Designing a minibinder against the SCC4 homolog

The target was the cohesin loading complex subunit SCC4 homolog.

Target sequence: MMAAGTEAPDSWYLALLGFAEHFRTSSPPKIRLCVHCLQAVFQFKPPQRVEARTHLQLGSVLYHHTKNSELARTHLEKATLTHDSFLSF

Starting binder sequence: MEEVLQRFKKMFAKLSPIAEKIADQVIEIVKNNSKKTAKKKLKKLKKKYKGLSPGLRAMFRLALAHLD

Backbone model:
Amino acid sequence: MMAAGTEAPDSWYLALLGFAEHFRTSSPPKIRLCVHCLQAVFQFKPPQRVEARTHLQLGSVLYHHTKNSELARTHLEKATLTHDSFLSF
Amino acid sequence: MEEVLQRFKKMFAKLSPIAEKIADQVIEIVKNNSKKTAKKKLKKLKKKYKGLSPGLRAMFRLALAHLD
């Protein structure tokens, strides 16, 4: 039972979120790999707050880096449906 | 990419020697082959194992996406 740290390997979904940020902030940004990391988070049964955050991050990335606003909207709607307290982000 | 794959290996080292060995094979394939050949070898390797763990599935997913 470990709290997350800078190199906490015990949580797959936290590691994947870190990988997503790594790819998003690369030069050049590797958006396709970022999206794959975020999508993979859902395979690890993340808590509701992490699930909602992941949907928000997917929606944001897709909105800013693609012209597929329908897919971005879908993820933002899922974040709303799955969250318990994070709507104001 | 190699940094991310090495991180997967480190996570497996604490959990399963079998998963760590598979991770080593993934890393070797990606490092030492052209993208086209690596993609073929990874698909063959993935097929060899029935019922991959979620961690291994994520590693294969990212490696294959990188090679696309």
């Amino acid at each position: 039972m470990m709290a997350a740290g800078t190199e906490a390997p015990d949580s797959w979904y936290l590691a994947l979120l870190g990988f997503a940020e790594h790819f998003r902030t690369s030069s050049p940004p590797k958006i396709r790999l970022c999206v794959h990391c975020l999508q993979a988070v859902f395979q690890f049964k993340p808590p509701q707050r992490v699930e909602a955050r992941t949907h928000l991050q997917l929606g944001s990335v897709l909105y800013h880096h693609t012209k597929n606003s329908e897919l971005a909207r879908t993820h933002l709607e899922k974040a709303t449906l799955t969250h318990d307290s994070f709507l104001s982000f | 990419m190699e940094e991310v794959l090495q991180r997967f290996k480190k996570m497996f080292a604490k959990l399963s020697p079998i998963a760590e060995k598979i991770a080593d094979q993934v890393i070797e394939i990606v490092k030492n082959n052209s993208k086209k050949t690596a993609k073929k070898k990874l698909k063959k390797l993935k097929k060899k194992y029935k019922g991959l763990s979620p961690g291994l599935r994520a590693m294969f997913r990212l490696a294959l996406a990188h090679l696309d």

All structures and outcomes described here are computational predictions, and none has been tested by experiment.

The first variant changed P to A at position 54, in the binder's fourth helix, where the proline rested against the target's F44. Predicted binding was about the same as for the starting design, which remained the reference. Alanine also reached F44, suggesting that a small nonpolar side chain was enough here.

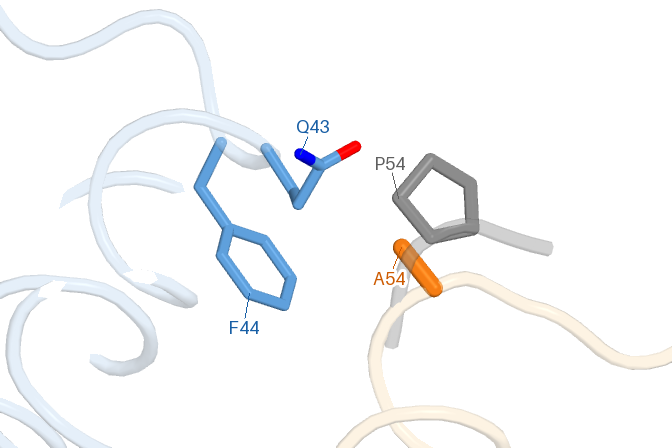
P to A at binder position 54, with the old side chain in gray, the new one in orange, and target residues Q43 and F44 in blue. Only one of the repeated predictions is pictured each time, with dashes for its possible hydrogen bonds; the text counts only contacts that most of the models share.

Further along that helix, L to M at position 62 replaced a leucine that lay against the target's H36 and C37. The variant was predicted to bind far worse, and it could not be placed on the target with confidence. Both side chains are hydrophobic, so the site may depend on leucine's compact, branched shape.

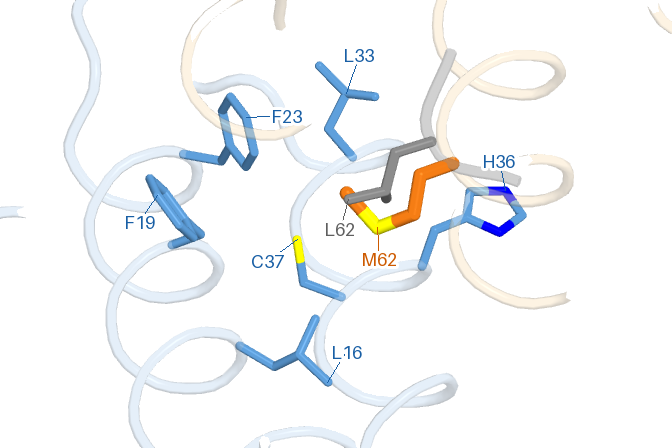
L to M at binder position 62, among target residues including L33, H36 and C37.

A to K at position 58, also in the fourth helix, put a long, charged side chain where alanine had touched the target's F44. The calculation strongly disfavored it. No reliable bound arrangement emerged, possibly because lysine's charge would have been partly shielded from water against a nonpolar patch.

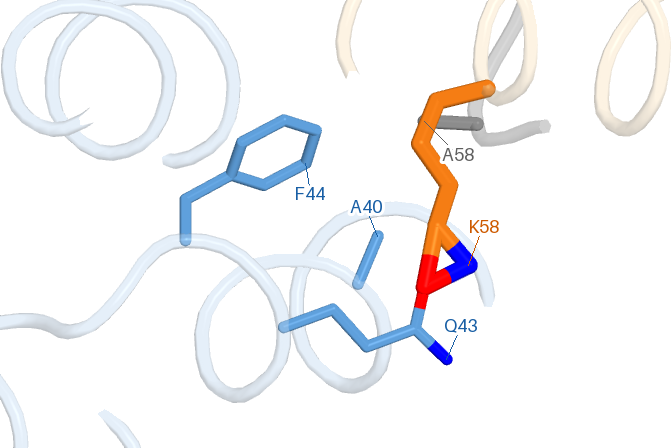
A to K at binder position 58, beside target residues A40, Q43 and F44.

In the binder's first helix, F to K at position 12 replaced a ring that met the target's W12. Predicted affinity was far lower, and the binder's placement became uncertain. A charged amine was probably a poor substitute for a hydrophobic surface next to tryptophan.

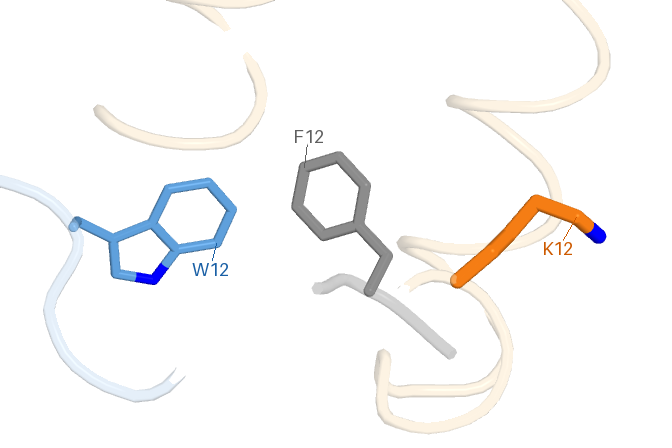
F to K at binder position 12, overlaid on the reference pose beside the target's W12.

The next change was H to Y at position 66, in the fourth helix, where histidine only grazed the target's L33. Predicted binding was essentially unchanged, and the change was not kept. Tyrosine made fuller contact with L33, but extra packing at this edge of the interface apparently added little.

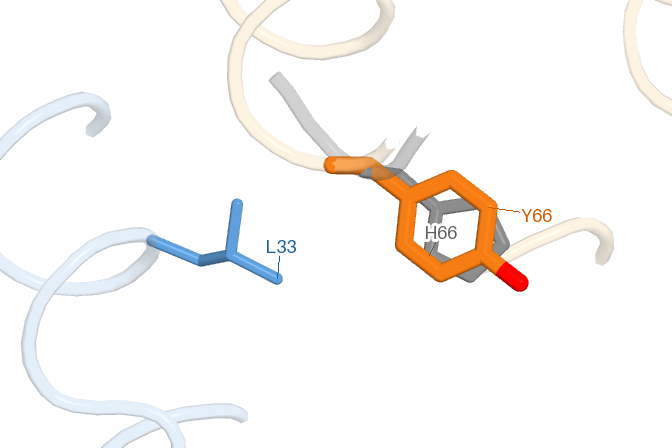
H to Y at binder position 66, next to the target's L33.

G to V at position 55 added a side chain where the fourth helix only brushed the target's W12 and F44. This variant was predicted to bind much worse. With no dependable model of the complex, the cause was unclear, though valine branches close to the backbone and may have fitted this part of the helix awkwardly.

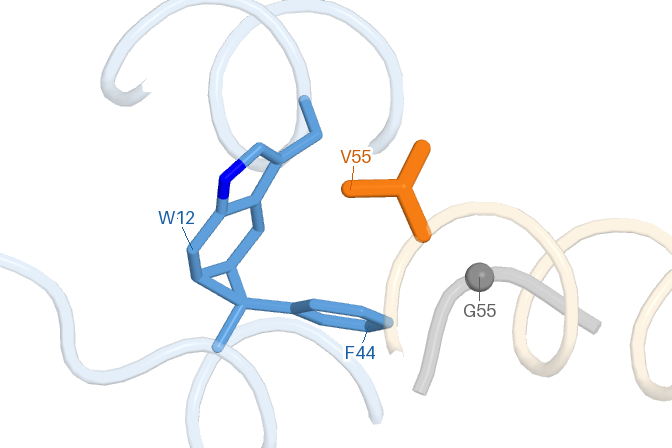
G to V at binder position 55, with target residues W12 and F44.

Back in the first helix, M to S at position 11 shortened a side chain that lay across the target's W12 and A15. The change was predicted to be severely damaging, leaving no well-defined binding position. Small, polar serine probably could not cover the nonpolar surface that methionine had reached.

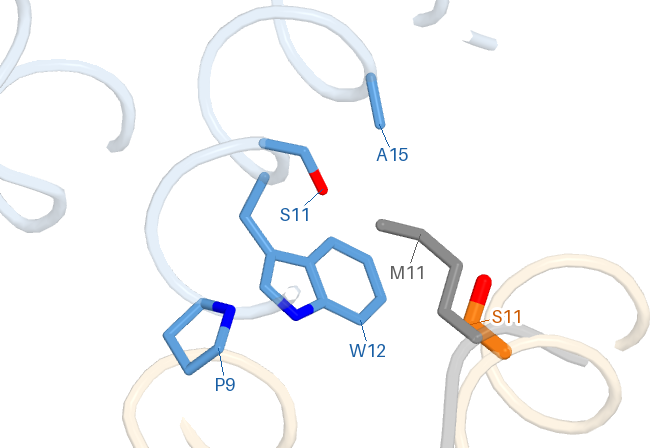
M to S at binder position 11, near target residues P9, S11, W12 and A15.

Another variant changed L to K at position 62, the leucine facing the target's H36 and C37. Predicted binding was far weaker. The complex could not be modelled confidently, but lysine lacks leucine's branching and would have brought a charge into largely nonpolar surroundings, either of which could account for the loss.

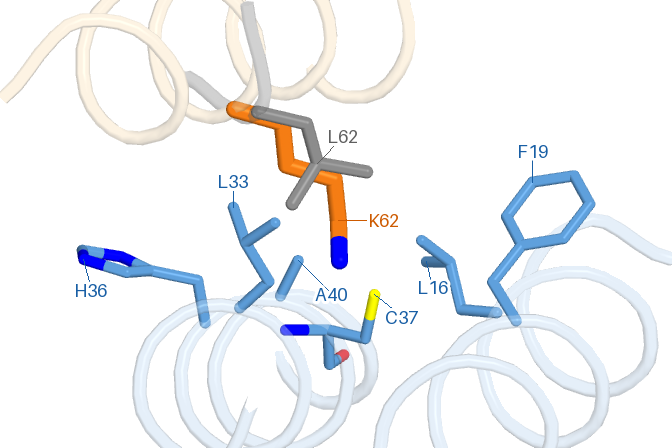
L to K at binder position 62, overlaid on the reference pose near target residues including H36, C37 and A40.

R to S at position 61 removed a fourth-helix arginine that formed hydrogen bonds with the target's H36 and Q39. It was heavily disfavored by the calculation, and no trustworthy placement was found. Serine was probably too short to reach the same surface, although this variant could not separate the value of the hydrogen bonds from arginine's length or its preference for helices.

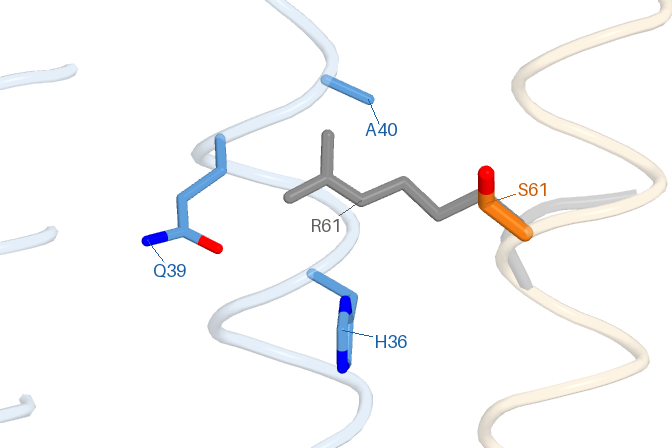
R to S at binder position 61, overlaid on the reference pose with target residues H36, Q39 and A40.

Near the beginning of the first helix, E to T at position 3 altered a residue in only glancing contact with the target's H22. Predicted affinity fell sharply, and the bound arrangement was left in doubt. So faint a contact did not explain the result. One possibility is that threonine, a relatively poor helix former, unsettled this end of the helix.

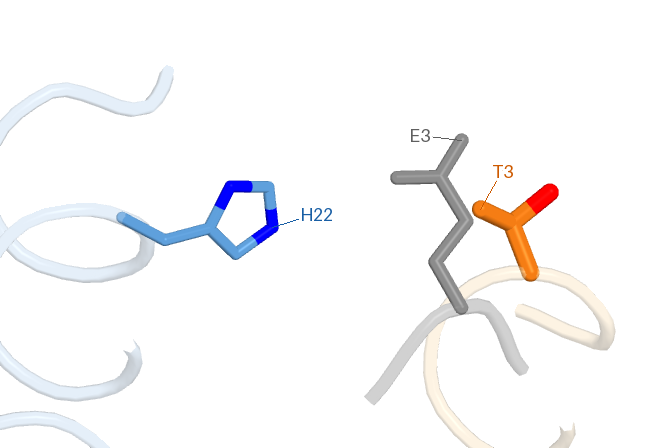
E to T at binder position 3, overlaid on the reference pose beside the target's H22.

A to I at position 58 enlarged the alanine that sat against the target's F44. The variant was predicted to bind better and became the new reference. Isoleucine touched the target's A40 as well as F44, probably filling the nonpolar patch without the cost of lysine's charge. Nearby, the binder's R61 gave up its hydrogen bonds to the target's H36 and Q39 and simply leaned on H36, while the binder's A65 lost contact with H36. Those hydrogen bonds therefore seemed dispensable, at least with isoleucine present.

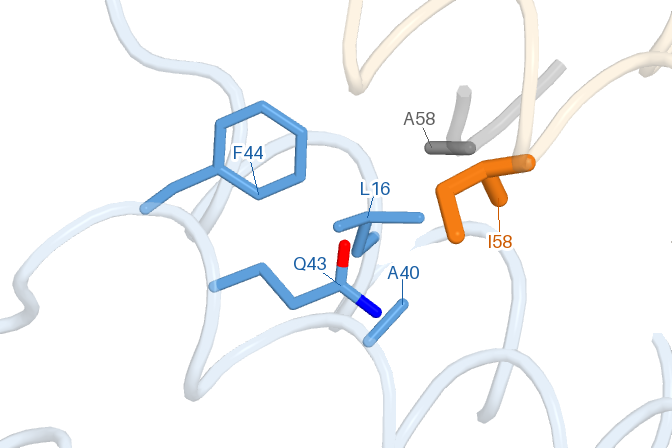
A to I at binder position 58, with target residues L16, A40, Q43 and F44.

With I58 carried forward, L to V at position 67 trimmed a fourth-helix residue that had no consistent contact with the target. The change was predicted to be tolerated, with no clear gain, and the reference stayed as it was. Valine did not engage the target either. The binder's R61 regained a hydrogen bond to the target's H36, to no evident benefit.

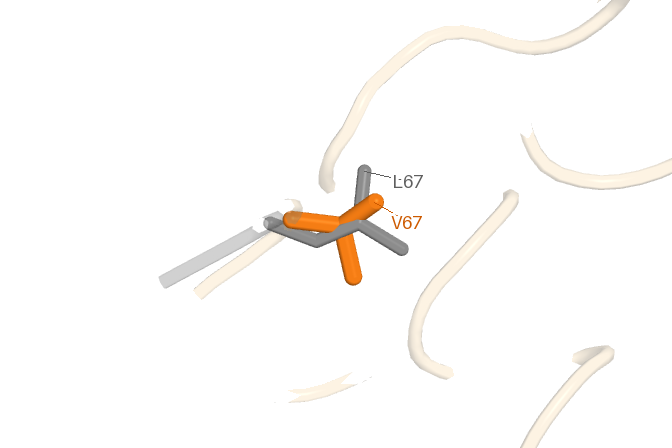
L to V at binder position 67, with no target residue close enough to be drawn.

R to I at position 7 replaced a first-helix arginine that lay against the target's F19. The calculation favored this variant, which took over as the reference. Isoleucine kept the F19 contact and added the target's P9, while the binder's R61 stopped resting on the target's H36. A compact hydrophobic side chain plausibly suited the nonpolar rings of P9 and F19 better than a flexible, charged one.

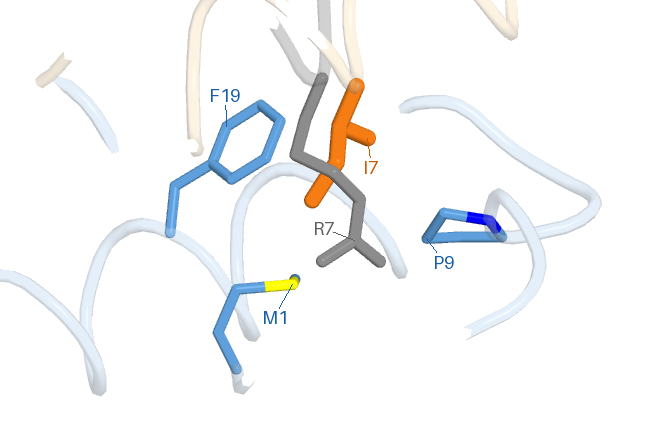
R to I at binder position 7, near target residues M1, P9 and F19.

In the reference now carrying I7 and I58, F to L at position 12 exchanged the ring beside the target's W12 for a smaller nonpolar group. Predicted affinity held about level, so phenylalanine stayed. Leucine still met W12, although the binder's L15 lost contact with that tryptophan and its L62 picked up the target's H36. An aromatic ring did not appear essential at position 12.

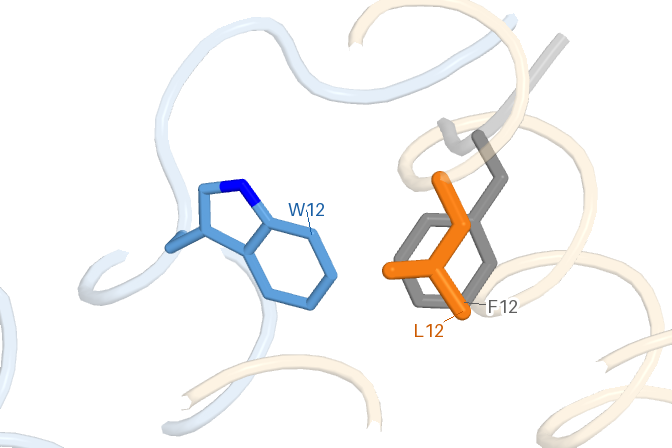
F to L at binder position 12, beside the target's W12.

F to E at position 12 swapped the same neighbor of the target's W12 for an acidic residue. Binding was predicted to be much weaker. Glutamate still touched W12, and the binder's L15 and L62 showed the same contact changes as with leucine, so the contacts alone did not explain the difference. Taken with the lysine result, this suggested that the position needed a hydrophobic side chain and accepted neither charge.

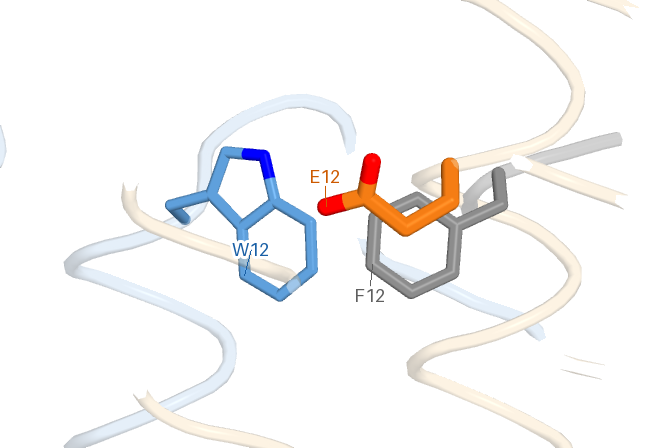
F to E at binder position 12, beside the target's W12.

E to Q at position 3 removed the charge from a glutamate that, in this reference, rested on the target's A3. The calculation showed no real preference, and glutamate was retained. Glutamine only skimmed the target's H22. Since it resembles glutamate in length and sits comfortably in helices, threonine's earlier effect more likely came from shape than from lost charge, though the reference had changed in between.

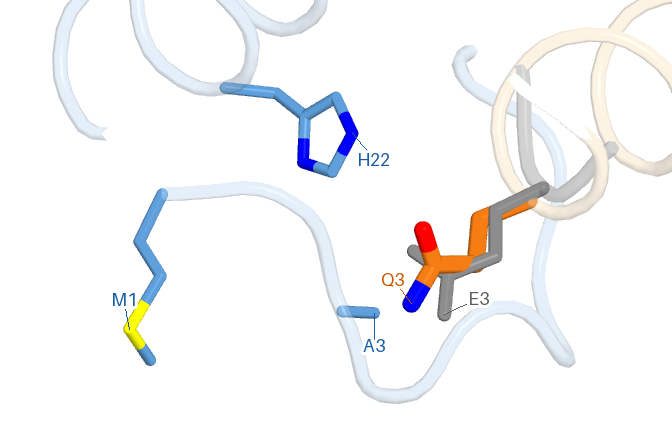
E to Q at binder position 3, with target residues M1, A3 and H22.

L to M at position 62 was then tried alongside I7 and I58, with the leucine now seated against the target's C37. Once again predicted affinity was far lower, and no convincing complex was obtained. The same result in both backgrounds supported the idea that hydrophobicity alone was not enough at this site.

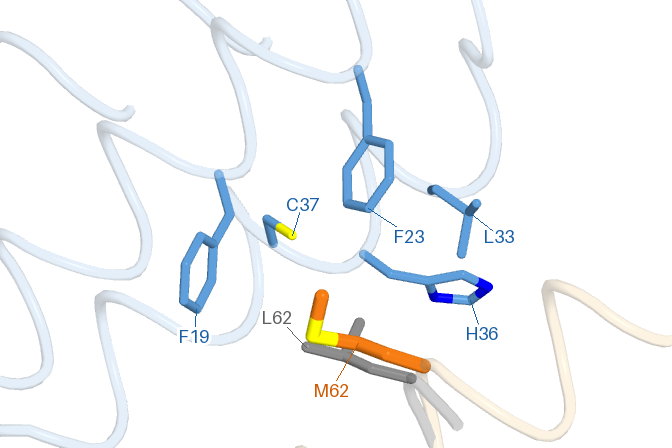
L to M at binder position 62, with target residues F19, F23, L33, H36 and C37.

G to P at position 55 put a rigid ring in place of the glycine that lightly touched the target's W12 and F44. The change was predicted to be advantageous and was carried into the reference. Proline settled against both aromatic side chains. It is often accommodated in the first turn of a helix, and its ring, which folds back onto the backbone, may have supplied nonpolar surface in a shape that valine could not.

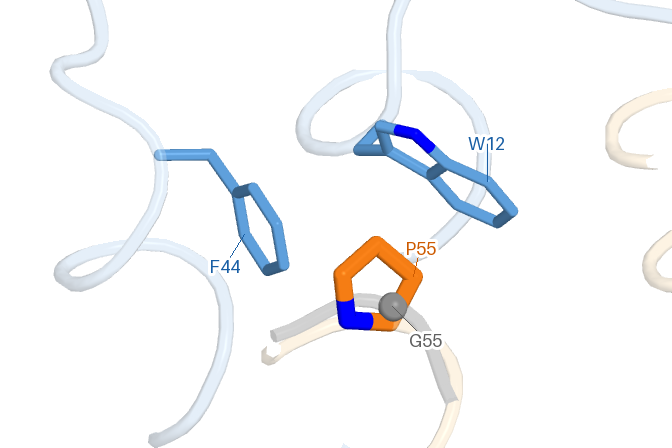
G to P at binder position 55, with target residues W12 and F44.

F to L at position 8 reduced a first-helix side chain that spanned the target's W12 and F19. This variant was predicted to bind far worse than the reference. Leucine still touched both residues, but the binder's M11 lost contact with the target's S11, and its L15 with W12. Phenylalanine's broad, flat ring may have been needed to fill this space and seat the rest of the helix.

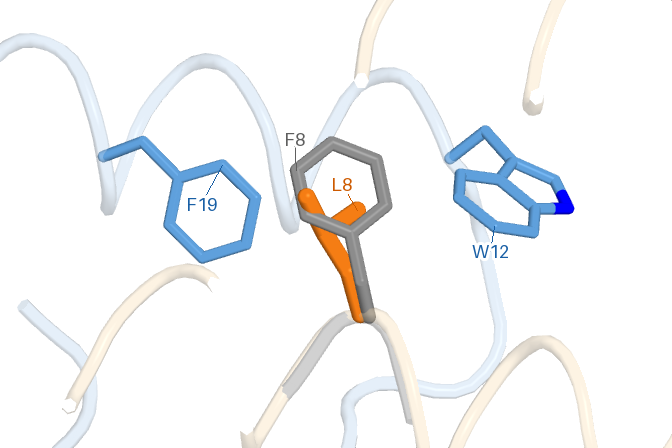
F to L at binder position 8, with target residues W12 and F19.

The best design overall combined R to I at position 7, G to P at position 55 and A to I at position 58. It was predicted to bind far better than the starting design, and its interface was modelled with confidence.

Final binder sequence: MEEVLQIFKKMFAKLSPIAEKIADQVIEIVKNNSKKTAKKKLKKLKKKYKGLSPPLRIMFRLALAHLD

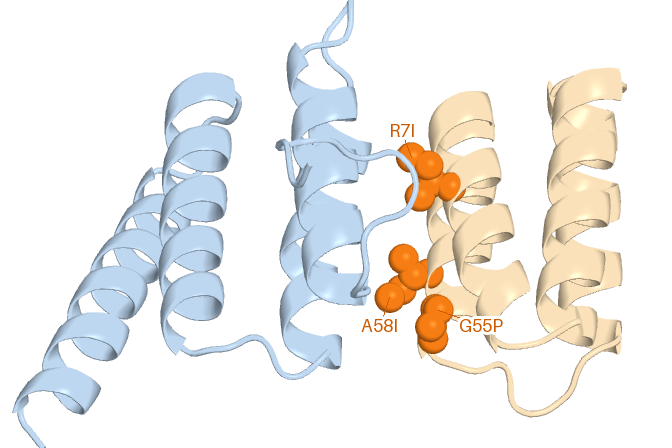
The whole final complex, with the target in pale blue, the binder in pale orange and the side chains that differ from the start as orange spheres.

The predictions favored a binder that covered the target's W12, F19, F23 and F44 with well-fitted nonpolar side chains. At the binder's N-terminal end, M1 and V4, neither of which was varied, met the target's F23, while I7, F8, M11, F12 and L15 covered the region around its W12 and F19. The preferred residues were isoleucine over arginine at position 7, an aromatic ring at 8, a long nonpolar side chain at 11, and either phenylalanine or leucine at 12. In the fourth helix, proline or alanine served at 54, proline at 55 bridged the target's W12 and F44, isoleucine at 58 reached its A40 and F44, and leucine at 62 sat on its C37.

The calculations argued against charge at binder positions 12, 58 and 62, serine at 11 or 61, and threonine at 3. Shape seemed to matter even among nonpolar residues, since leucine at 8, valine at 55 and methionine at 62 were all strongly disfavored. Changes at 66 and 67 made little difference. Each predicted gain came where a compact nonpolar side chain extended an existing contact with one of the target's aromatic residues.